An antibody Fv against a glyoxalase-family protein

An arginine in a loop of the target stood out at this site, surrounded in the starting complex by acidic, aliphatic and aromatic side chains of an antibody's VH domain. The target was a glyoxalase/fosfomycin resistance/dioxygenase domain-containing protein from Pseudomonadota. All structures and binding outcomes described here came from computation, and none was measured.

Target sequence: MMTLPDELHHVGVAVPLAIPVLISTDIARASETYASKGFSVVNAAHNYLILRRRTVELHMSSVTHIPEPHCVSAYIRVSDVDDWHAAFKNGRAKRLSTVEDKPWGMREFHFIDDDGNLLNIGQMLPSHIAFDA

Starting Fv: VH: EVQLVQSGAEVKKPGESLKISCKGSGYFFIRYDIGWVRQMPGKGLEWMGIILPRDSDTRYSPSFQGQVTISADKSITTAYLQWSSLKASDTAMYYCARLTPVFNFPYWGQGTLVTVSS VL: DIVMTQTPLSSPVTLGQPASISCRSSQSLQEGNEYARLSWLQQRPGQPPRLLIYDADNRYSGVPDRFSGSGAGTDFTLKISRVEAEDVGVYYCMQTYKEPFTFGGGTKVEIK

Predicted starting complex, target first:
């Protein structure tokens, strides 16, 4: 429903945003995985990844082991969910769902990466832009 | 600690239905695949399929597609393997396993022996 | 389907001597520079399988260092540097690169 991307129409004012931070025990592997899905990947100082695709930014922090329970997740709202799904669909076996229209007004899919981070990627359905009584 | 506890051994006749269970504990049940593996008497291991309990996304080996149903009940952290009509050739040991996100198999249930004889 | 071929079928070994098990896949188990999706499992008599090695050469937690894995692409090896009585059992390689996931036929290690 927020129909205008923040970066298009904010003049002279920094727009606040939240950036999901994922975790990885293997930064090199994670870099390759996300690059294969269309992200640009920058390895900043201290083994910290900055991942960008289109207008989406994610970060990834290095950890010595994946905690249990592992609850790291993000919901990523996009305008082109089917294109995103196509970029994720390749190669080896992975936990990538199909794209489906959900009862909560989103067309979405999910992906679980090699470190167990859960990404939900969804596009708002036009029929759910306005609330019904 | 991660634990998988399977239901007890079953003795059945051909044509009967069966549902065996695998109860997981000590981990975030909905985030990890549960896989099912068959071992026929004196034979090797065969992958049957996996389920992600979060959304019940189930993937079957072609050899088992349509032959069994894999399901999960996340409210009681339990996965199931079921047959609508058992055959003598279903006699085997059945294992569940909890997978890593890259599909390694580090945690295994104790196994459920299913015997189907007339 | 990716066919996994193990040799030998049986490996009788004198206690304290090495054992070597080969696994060959019908196609590569890795994409580019990613880790090969090859595991080694041990099944002792009457027990469930146990993960020994993942990603071809990484020893799983709690596995003795006499077990080692090696290989890449389509050719993989499990070595036991000094076989102990508790190492008796059947060893399987398994690929999880593509569905359906497939196992090798198994190699029985026994003490002679």
């Amino acid at each position: 429903m927020m129909t205008l991307p923040d970066e298009l129409h904010h003049v002279g004012v920094a727009v606040p945003l939240a950036i999901p931070v994922l975790i990885s025990t293997d930064i090199a592997r994670a870099s390759e995985t996300y690059a294969s899905k269309g992200f640009s990947v920058v390895n900043a100082a201290h083994n910290y990844l900055i991942l960008r695709r289109r207008t989406v930014e994610l970060h990834m922090s290095s950890v010595t082991h994946i905690p249990e329970p592992h609850c790291v997740s993000a919901y990523i709202r996009v305008s082109d969910v089917d294109d995103w799904h196509a970029a994720f669909k390749n190669g080896r076996a992975k936990r990538l769902s199909t794209v489906e229209d959900k009862p909560w007004g989103m067309r979405e899919f999910h992906f679980i990466d090699d470190d167990g981070n859960l990404l939900n990627i969804g596009q708002m359905l036009p029929s759910h832009i306005a609330f019904d009584a | 600690e991660v634990q998988l506890v399977q239901s007890g051994a079953e003795v059945k006749k051909p044509g009967e239905s069966l549902k065996i269970s695998c109860k997981g504990s000590g981990y975030f049940f909905i985030r990890y695949d549960i896989g099912w593996v068959r071992q026929m008497p004196g034979k090797g291991l065969e992958w049957m399929g996996i389920i992600l309990p979060r959304d019940s996304d189930t993937r079957y080996s072609p050899s088992f597609q349509g032959q069994v149903t894999i399901s999960a009940d996340k409210s009681i952290t339990t996965a199931y393997l079921q047959w609508s009509s058992l055959k003598a050739s279903d006699t085997a040991m059945y294992y569940c396993a909890r997978l890593t996100p890259v599909f390694n198999f580090p945690y295994w249930g104790q196994g459920t022996l299913v015997t189907v004889s007339s | 389907d990716i066919v996994m071929t193990q040799t030998p079928l049986s490996s009788p070994v004198t206690l304290g001597q090495p054992a070597s098990i080969s696994c060959r896949s019908s196609q590569s188990l890795q994409e580019g520079n990613e880790y090969a999706r090859l595991s080694w499992l041990q099944q002792r008599p009457g027990q469930p399988p146990r993960l020994l090695i993942y990603d071809a050469d990484n020893r799983y937690s709690g596995v003795p260092d006499r077990f080692s894995g090696s290989g890449a692409g389509t050719d993989f090896t499990l070595k036991i540097s000094r076989v102990e009585a508790e190492d008796v059992g059947v060893y399987y390689c398994m690929q999880t690169y593509k569905e359906p996931f497939t196992f090798g036929g198994g190699t029985k290690v026994e003490i002679k």

Numbering runs sequentially along each chain and follows no antibody scheme. Binder residues are marked VH or VL. The arginine, target Arg95, shared its loop with Arg92 and Lys94, and the site also included target Asp114, a strand bearing His110 and Ile112, and a loop from Glu68 to Val72. Each variant was made from and compared with the best design so far, called the baseline.

Variant 1. The mutation VH V102R replaced a CDR-H3 valine that rested against target Asp114. The modelled interaction got much stronger, and this variant became the baseline. The arginine kept the packing and added a salt bridge to Asp114, which probably outweighed the cost of approaching the like charge of target Arg29.

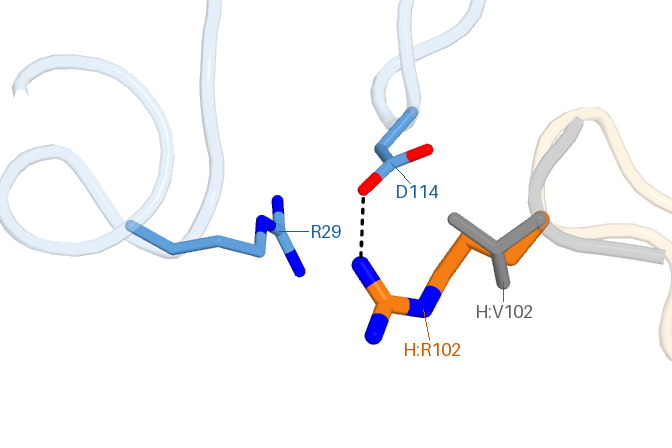
VH V102R beside target Arg29 and Asp114, with the old side chain in gray, the new one in orange and target residues in blue. Throughout, dashed lines are the polar contacts of just the one model drawn; the discussion ignores those that don't recur across predictions.

Variant 2. In CDR-H2, VH L52D put an aspartate in place of a leucine that lay against target Arg95, His110 and Ile112. Predicted binding was greatly reduced, and the leucine stayed. The aspartate formed a salt bridge with Arg95 and a hydrogen bond with His110, but the leucine's packing disappeared and VH Asp57 lost some of its hold on Arg95. The polar gains apparently could not replace a close nonpolar fit.

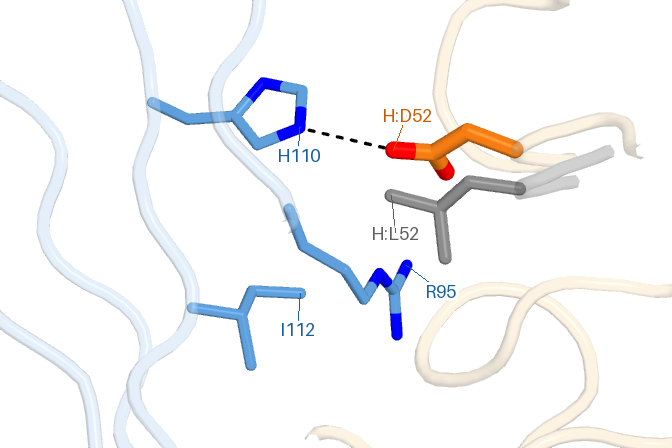
VH L52D with target Arg95, His110 and Ile112.

Variant 3. VH Asp55, also in CDR-H2, was hydrogen-bonded to target His110 before the mutation D55T. The variant was predicted to bind far more weakly and was set aside. Threonine touched His110 without bonding to it, and neighbouring VH Arg54 lost its hydrogen bond to target Asn120. Disruption of this polar network may account for the decline.

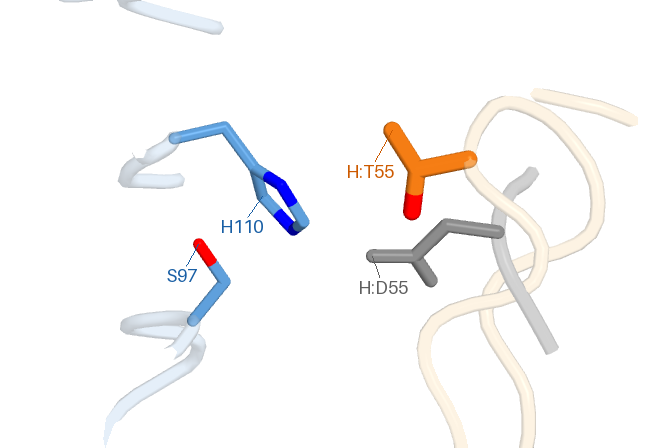
VH D55T with target Ser97 and His110.

Variant 4. VL Y97S shortened a CDR-L3 tyrosine that leaned on target Arg92 and shared a backbone-to-backbone hydrogen bond with target Ala93. Predicted binding was weaker, so the baseline stood. Serine preserved the backbone bond but lost the contact with Arg92. Although other contacts also shifted, this suggested that a broad ring against the arginine was useful.

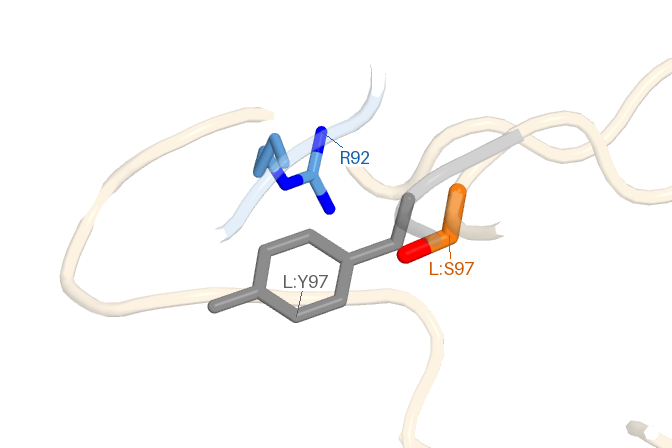
VL Y97S with target Arg92.

Variant 5. The CDR-L1 mutation VL E34D trimmed a glutamate that both packed against target Arg92 and formed a salt bridge with it. Predicted binding was essentially unchanged, and glutamate was retained. The aspartate kept the salt bridge, gave up the packing and sat near the like charge of target Asp114. Either acid seemed able to serve here.

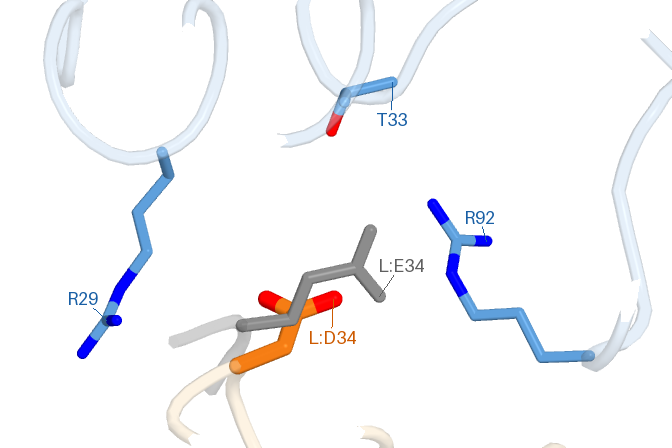
VL E34D with target Arg29, Thr33 and Arg92.

Variant 6. VH D33W exchanged a CDR-H1 aspartate, salt-bridged to target Arg95, for tryptophan. The mutation was predicted to be very harmful and was not kept. The Fv could not be placed reliably on the target, so no new contacts could be assigned. Lost charge pairing and added bulk were both plausible causes.

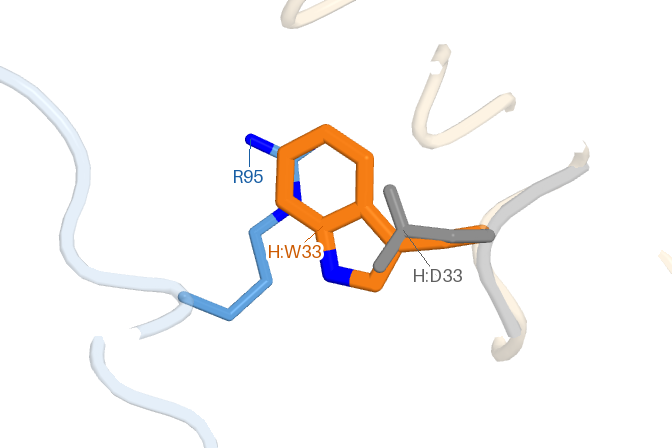
VH D33W, laid onto the earlier design's pose, with target Arg95.

Variant 7. VL R37E reversed the charge of a CDR-L1 arginine that formed a salt bridge with target Asp114 while pressing against the similarly charged target Arg92. The variant was predicted to bind more tightly and became the baseline. Glutamate made salt bridges with target Arg92 and Lys94, and VL Thr96 gained a backbone hydrogen bond to Lys94. Turning repulsion into attraction probably more than repaid the losses, which included the bridge to Asp114 and the hydrogen bond from VH Asp55 to target His110.

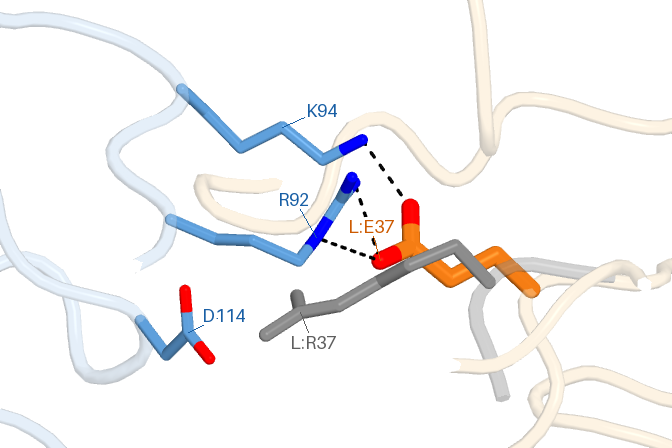
VL R37E with target Arg92, Lys94 and Asp114.

Variant 8. VH R102Y replaced the CDR-H3 arginine, which by now lay against target Arg29 as well as its salt-bridge partner, target Asp114. The modelled interaction got far weaker, and the arginine remained. No dependable binding arrangement emerged for the variant. Tyrosine could not balance the charge of Asp114, a loss that may have mattered more now that VL position 37 no longer did so either.

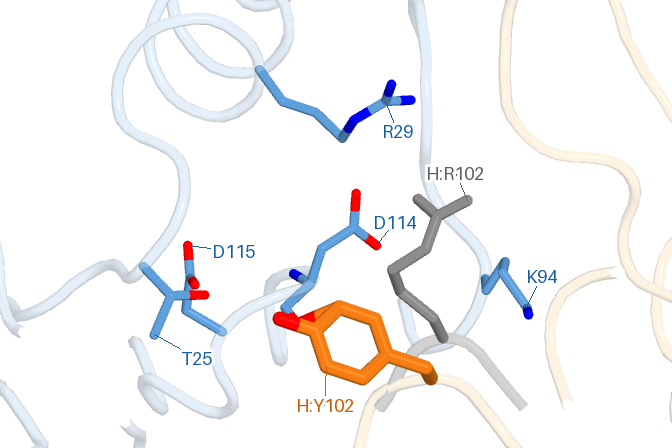
VH R102Y with target Thr25, Arg29, Lys94, Asp114 and Asp115.

Variant 9. In CDR-H1, VH Y32R changed a tyrosine that in the current baseline only grazed target Glu68 and His70. Predicted binding was improved, and the mutation joined the baseline. The arginine made just glancing contact with target His70 and Gly116, while adjacent VH Arg31 regained packing against target Leu118. These contacts did not clearly explain the gain, though longer-range attraction to the target's acidic residues may have contributed.

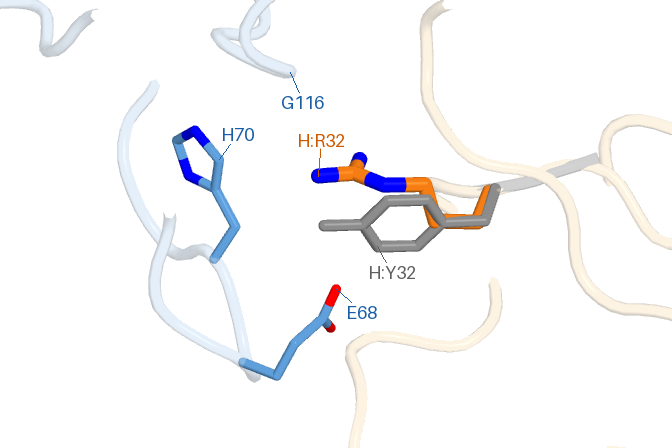
VH Y32R with target Glu68, His70 and Gly116.

Variant 10. VH D33E lengthened the CDR-H1 aspartate paired with target Arg95 by one methylene group. Predicted binding was much weaker, and the baseline was kept. As with tryptophan, the complex was too uncertain for its contacts to be read. Since glutamate preserved the charge, the position appeared to need the short reach of aspartate as well.

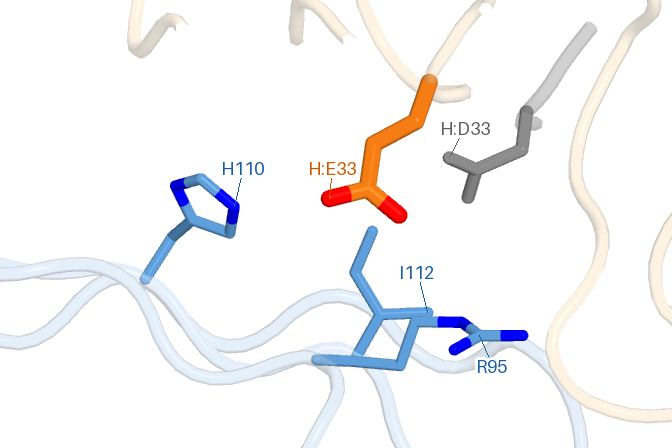
VH D33E with target Arg95, His110 and Ile112.

Variant 11. VH I50D introduced an acid in CDR-H2 where isoleucine had scarcely reached target Arg95. This was predicted to be highly harmful and was not carried forward. A salt bridge to Arg95 did form, but VH Arg54 lost its hydrogen bond to target His110 and VH Val2 lost contact with target Glu68. Arg95 already had acidic partners, so another may have offered too little to justify a charge in a formerly hydrophobic spot.

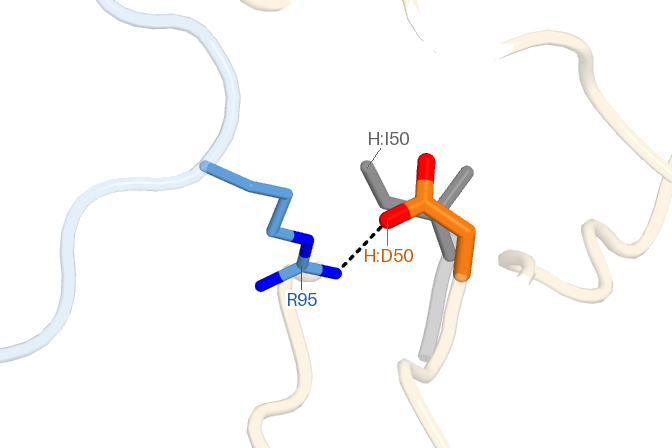
VH I50D with target Arg95.

Variant 12. VH G26Y added an aromatic side chain at a CDR-H1 glycine that brushed target Glu68 and Pro69. Predicted binding was sharply reduced, leaving the baseline as it was. The tyrosine found no lasting partner on the target. VH Tyr27 came to rest on Pro69, while VH Val2 parted from Glu68. So small an exchange hardly explained the result, and the loop may have depended on a backbone shape that favors glycine.

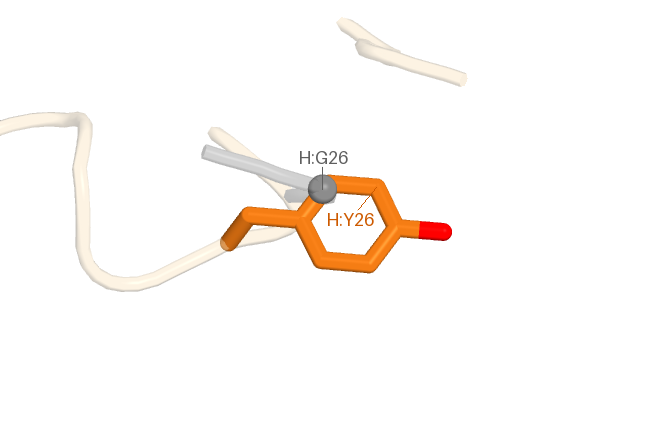
VH G26Y, with no target residue near enough to be drawn.

Variant 13. VH I51Y enlarged a CDR-H2 isoleucine that had only marginal contact with target Arg95. The modelled interaction got weaker, and isoleucine was retained. The tyrosine did not engage the target consistently, but its neighbours rearranged: VH Asp55 gained bonds to target Arg95 and His110, while VH Leu52 left target Ile112 and VH Arg54 lost its hydrogen bond to His110. The effect was probably indirect, through a reshaping of the loop.

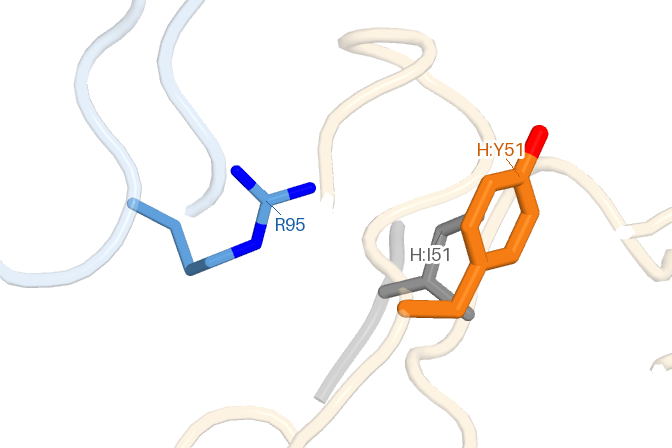
VH I51Y with target Arg95.

Variant 14. VH L52E substituted glutamate for the CDR-H2 leucine, then in contact with target Arg95 and Ile112. The variant was predicted to bind more weakly and was dropped. Like aspartate, glutamate formed a salt bridge with Arg95 and a hydrogen bond with target His110 while giving up Ile112. Its longer chain still lay along Arg95, which might explain the milder penalty, although the two acids were compared with different baselines.

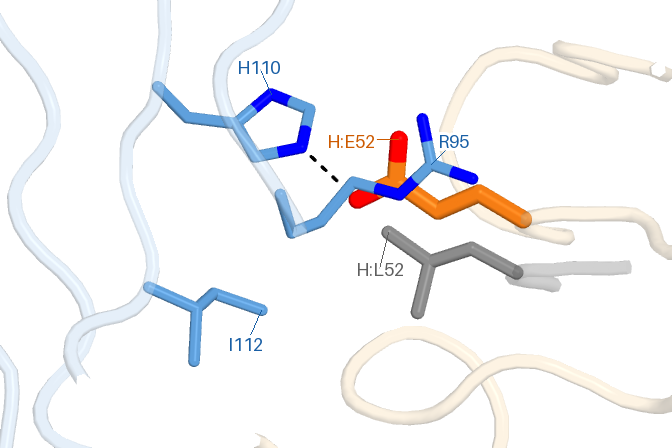
VH L52E with target Arg95, His110 and Ile112.

Variant 15. VH R54G removed a CDR-H2 side chain that hydrogen-bonded to target His110 and Asn120 and packed against His110 and Leu118. The mutation was predicted to be harmless but offered no clear gain, so the baseline stood. Glycine made no persistent target contact. However, VH Asp55 recovered its hydrogen bond to His110, and in the other chain VL Asp55 gained a salt bridge to target Arg29. These may have compensated, or the arginine may have contributed less than its contacts implied.

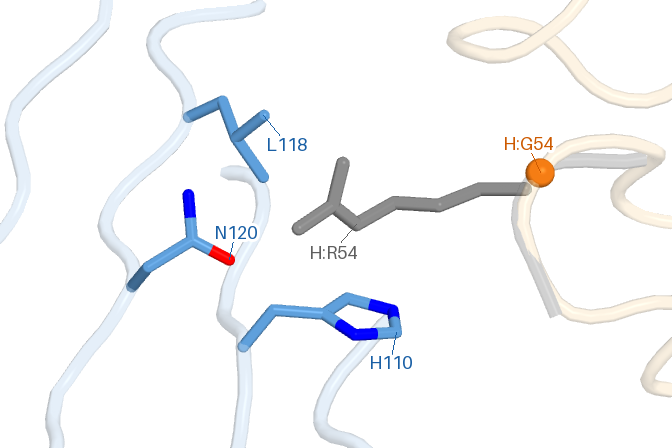
VH R54G with target His110, Leu118 and Asn120.

The best design overall was variant 9, which combined VH V102R, VL R37E and VH Y32R. It was predicted to bind far more tightly than the starting Fv, and its interface was modelled with confidence.

Final Fv: VH: EVQLVQSGAEVKKPGESLKISCKGSGYFFIRRDIGWVRQMPGKGLEWMGIILPRDSDTRYSPSFQGQVTISADKSITTAYLQWSSLKASDTAMYYCARLTPRFNFPYWGQGTLVTVSS VL: DIVMTQTPLSSPVTLGQPASISCRSSQSLQEGNEYAELSWLQQRPGQPPRLLIYDADNRYSGVPDRFSGSGAGTDFTLKISRVEAEDVGVYYCMQTYKEPFTFGGGTKVEIK

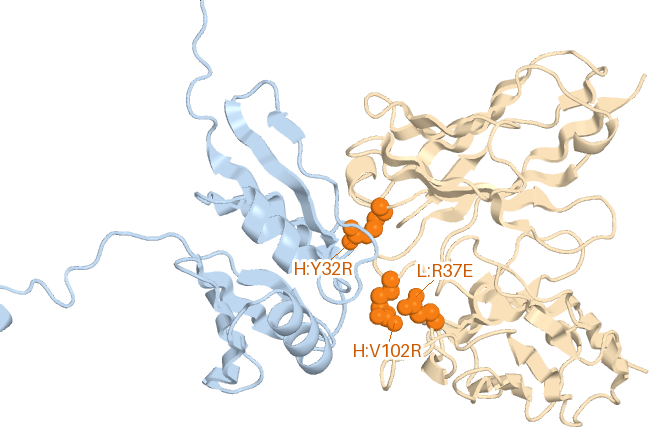
The whole final complex, with the target in pale blue, the binder in pale orange and side chains that differ from the start as orange spheres.

For this target, the predictions favored charges matched to each part of the site: arginine at VH 102 facing target Asp114, glutamate at VL 37 facing target Arg92 and Lys94, and either acid at VL 34. Around target Arg95 they also favored a precise fit, with aspartate specifically at VH 33 and a nonpolar leucine at VH 52 reaching across to target Ile112. Tyrosine was preferred at VL 97 against target Arg92, aspartate at VH 55 beside target His110 and, for less evident reasons, arginine at VH 32. VH Arg31, Asp57, Arg98 and Phe103 also lined the modelled interface but were never varied, whereas VH Arg54 appeared dispensable.

The predictions argued against tyrosine at VH 102, against aromatic bulk at VH 26 and VH 51, and against trading the hydrophobic residues at VH 50 and VH 52 for more acids around target Arg95. New salt bridges were favored where they preserved packing or relieved repulsion, and disfavored where they came at the expense of those nonpolar CDR-H2 side chains.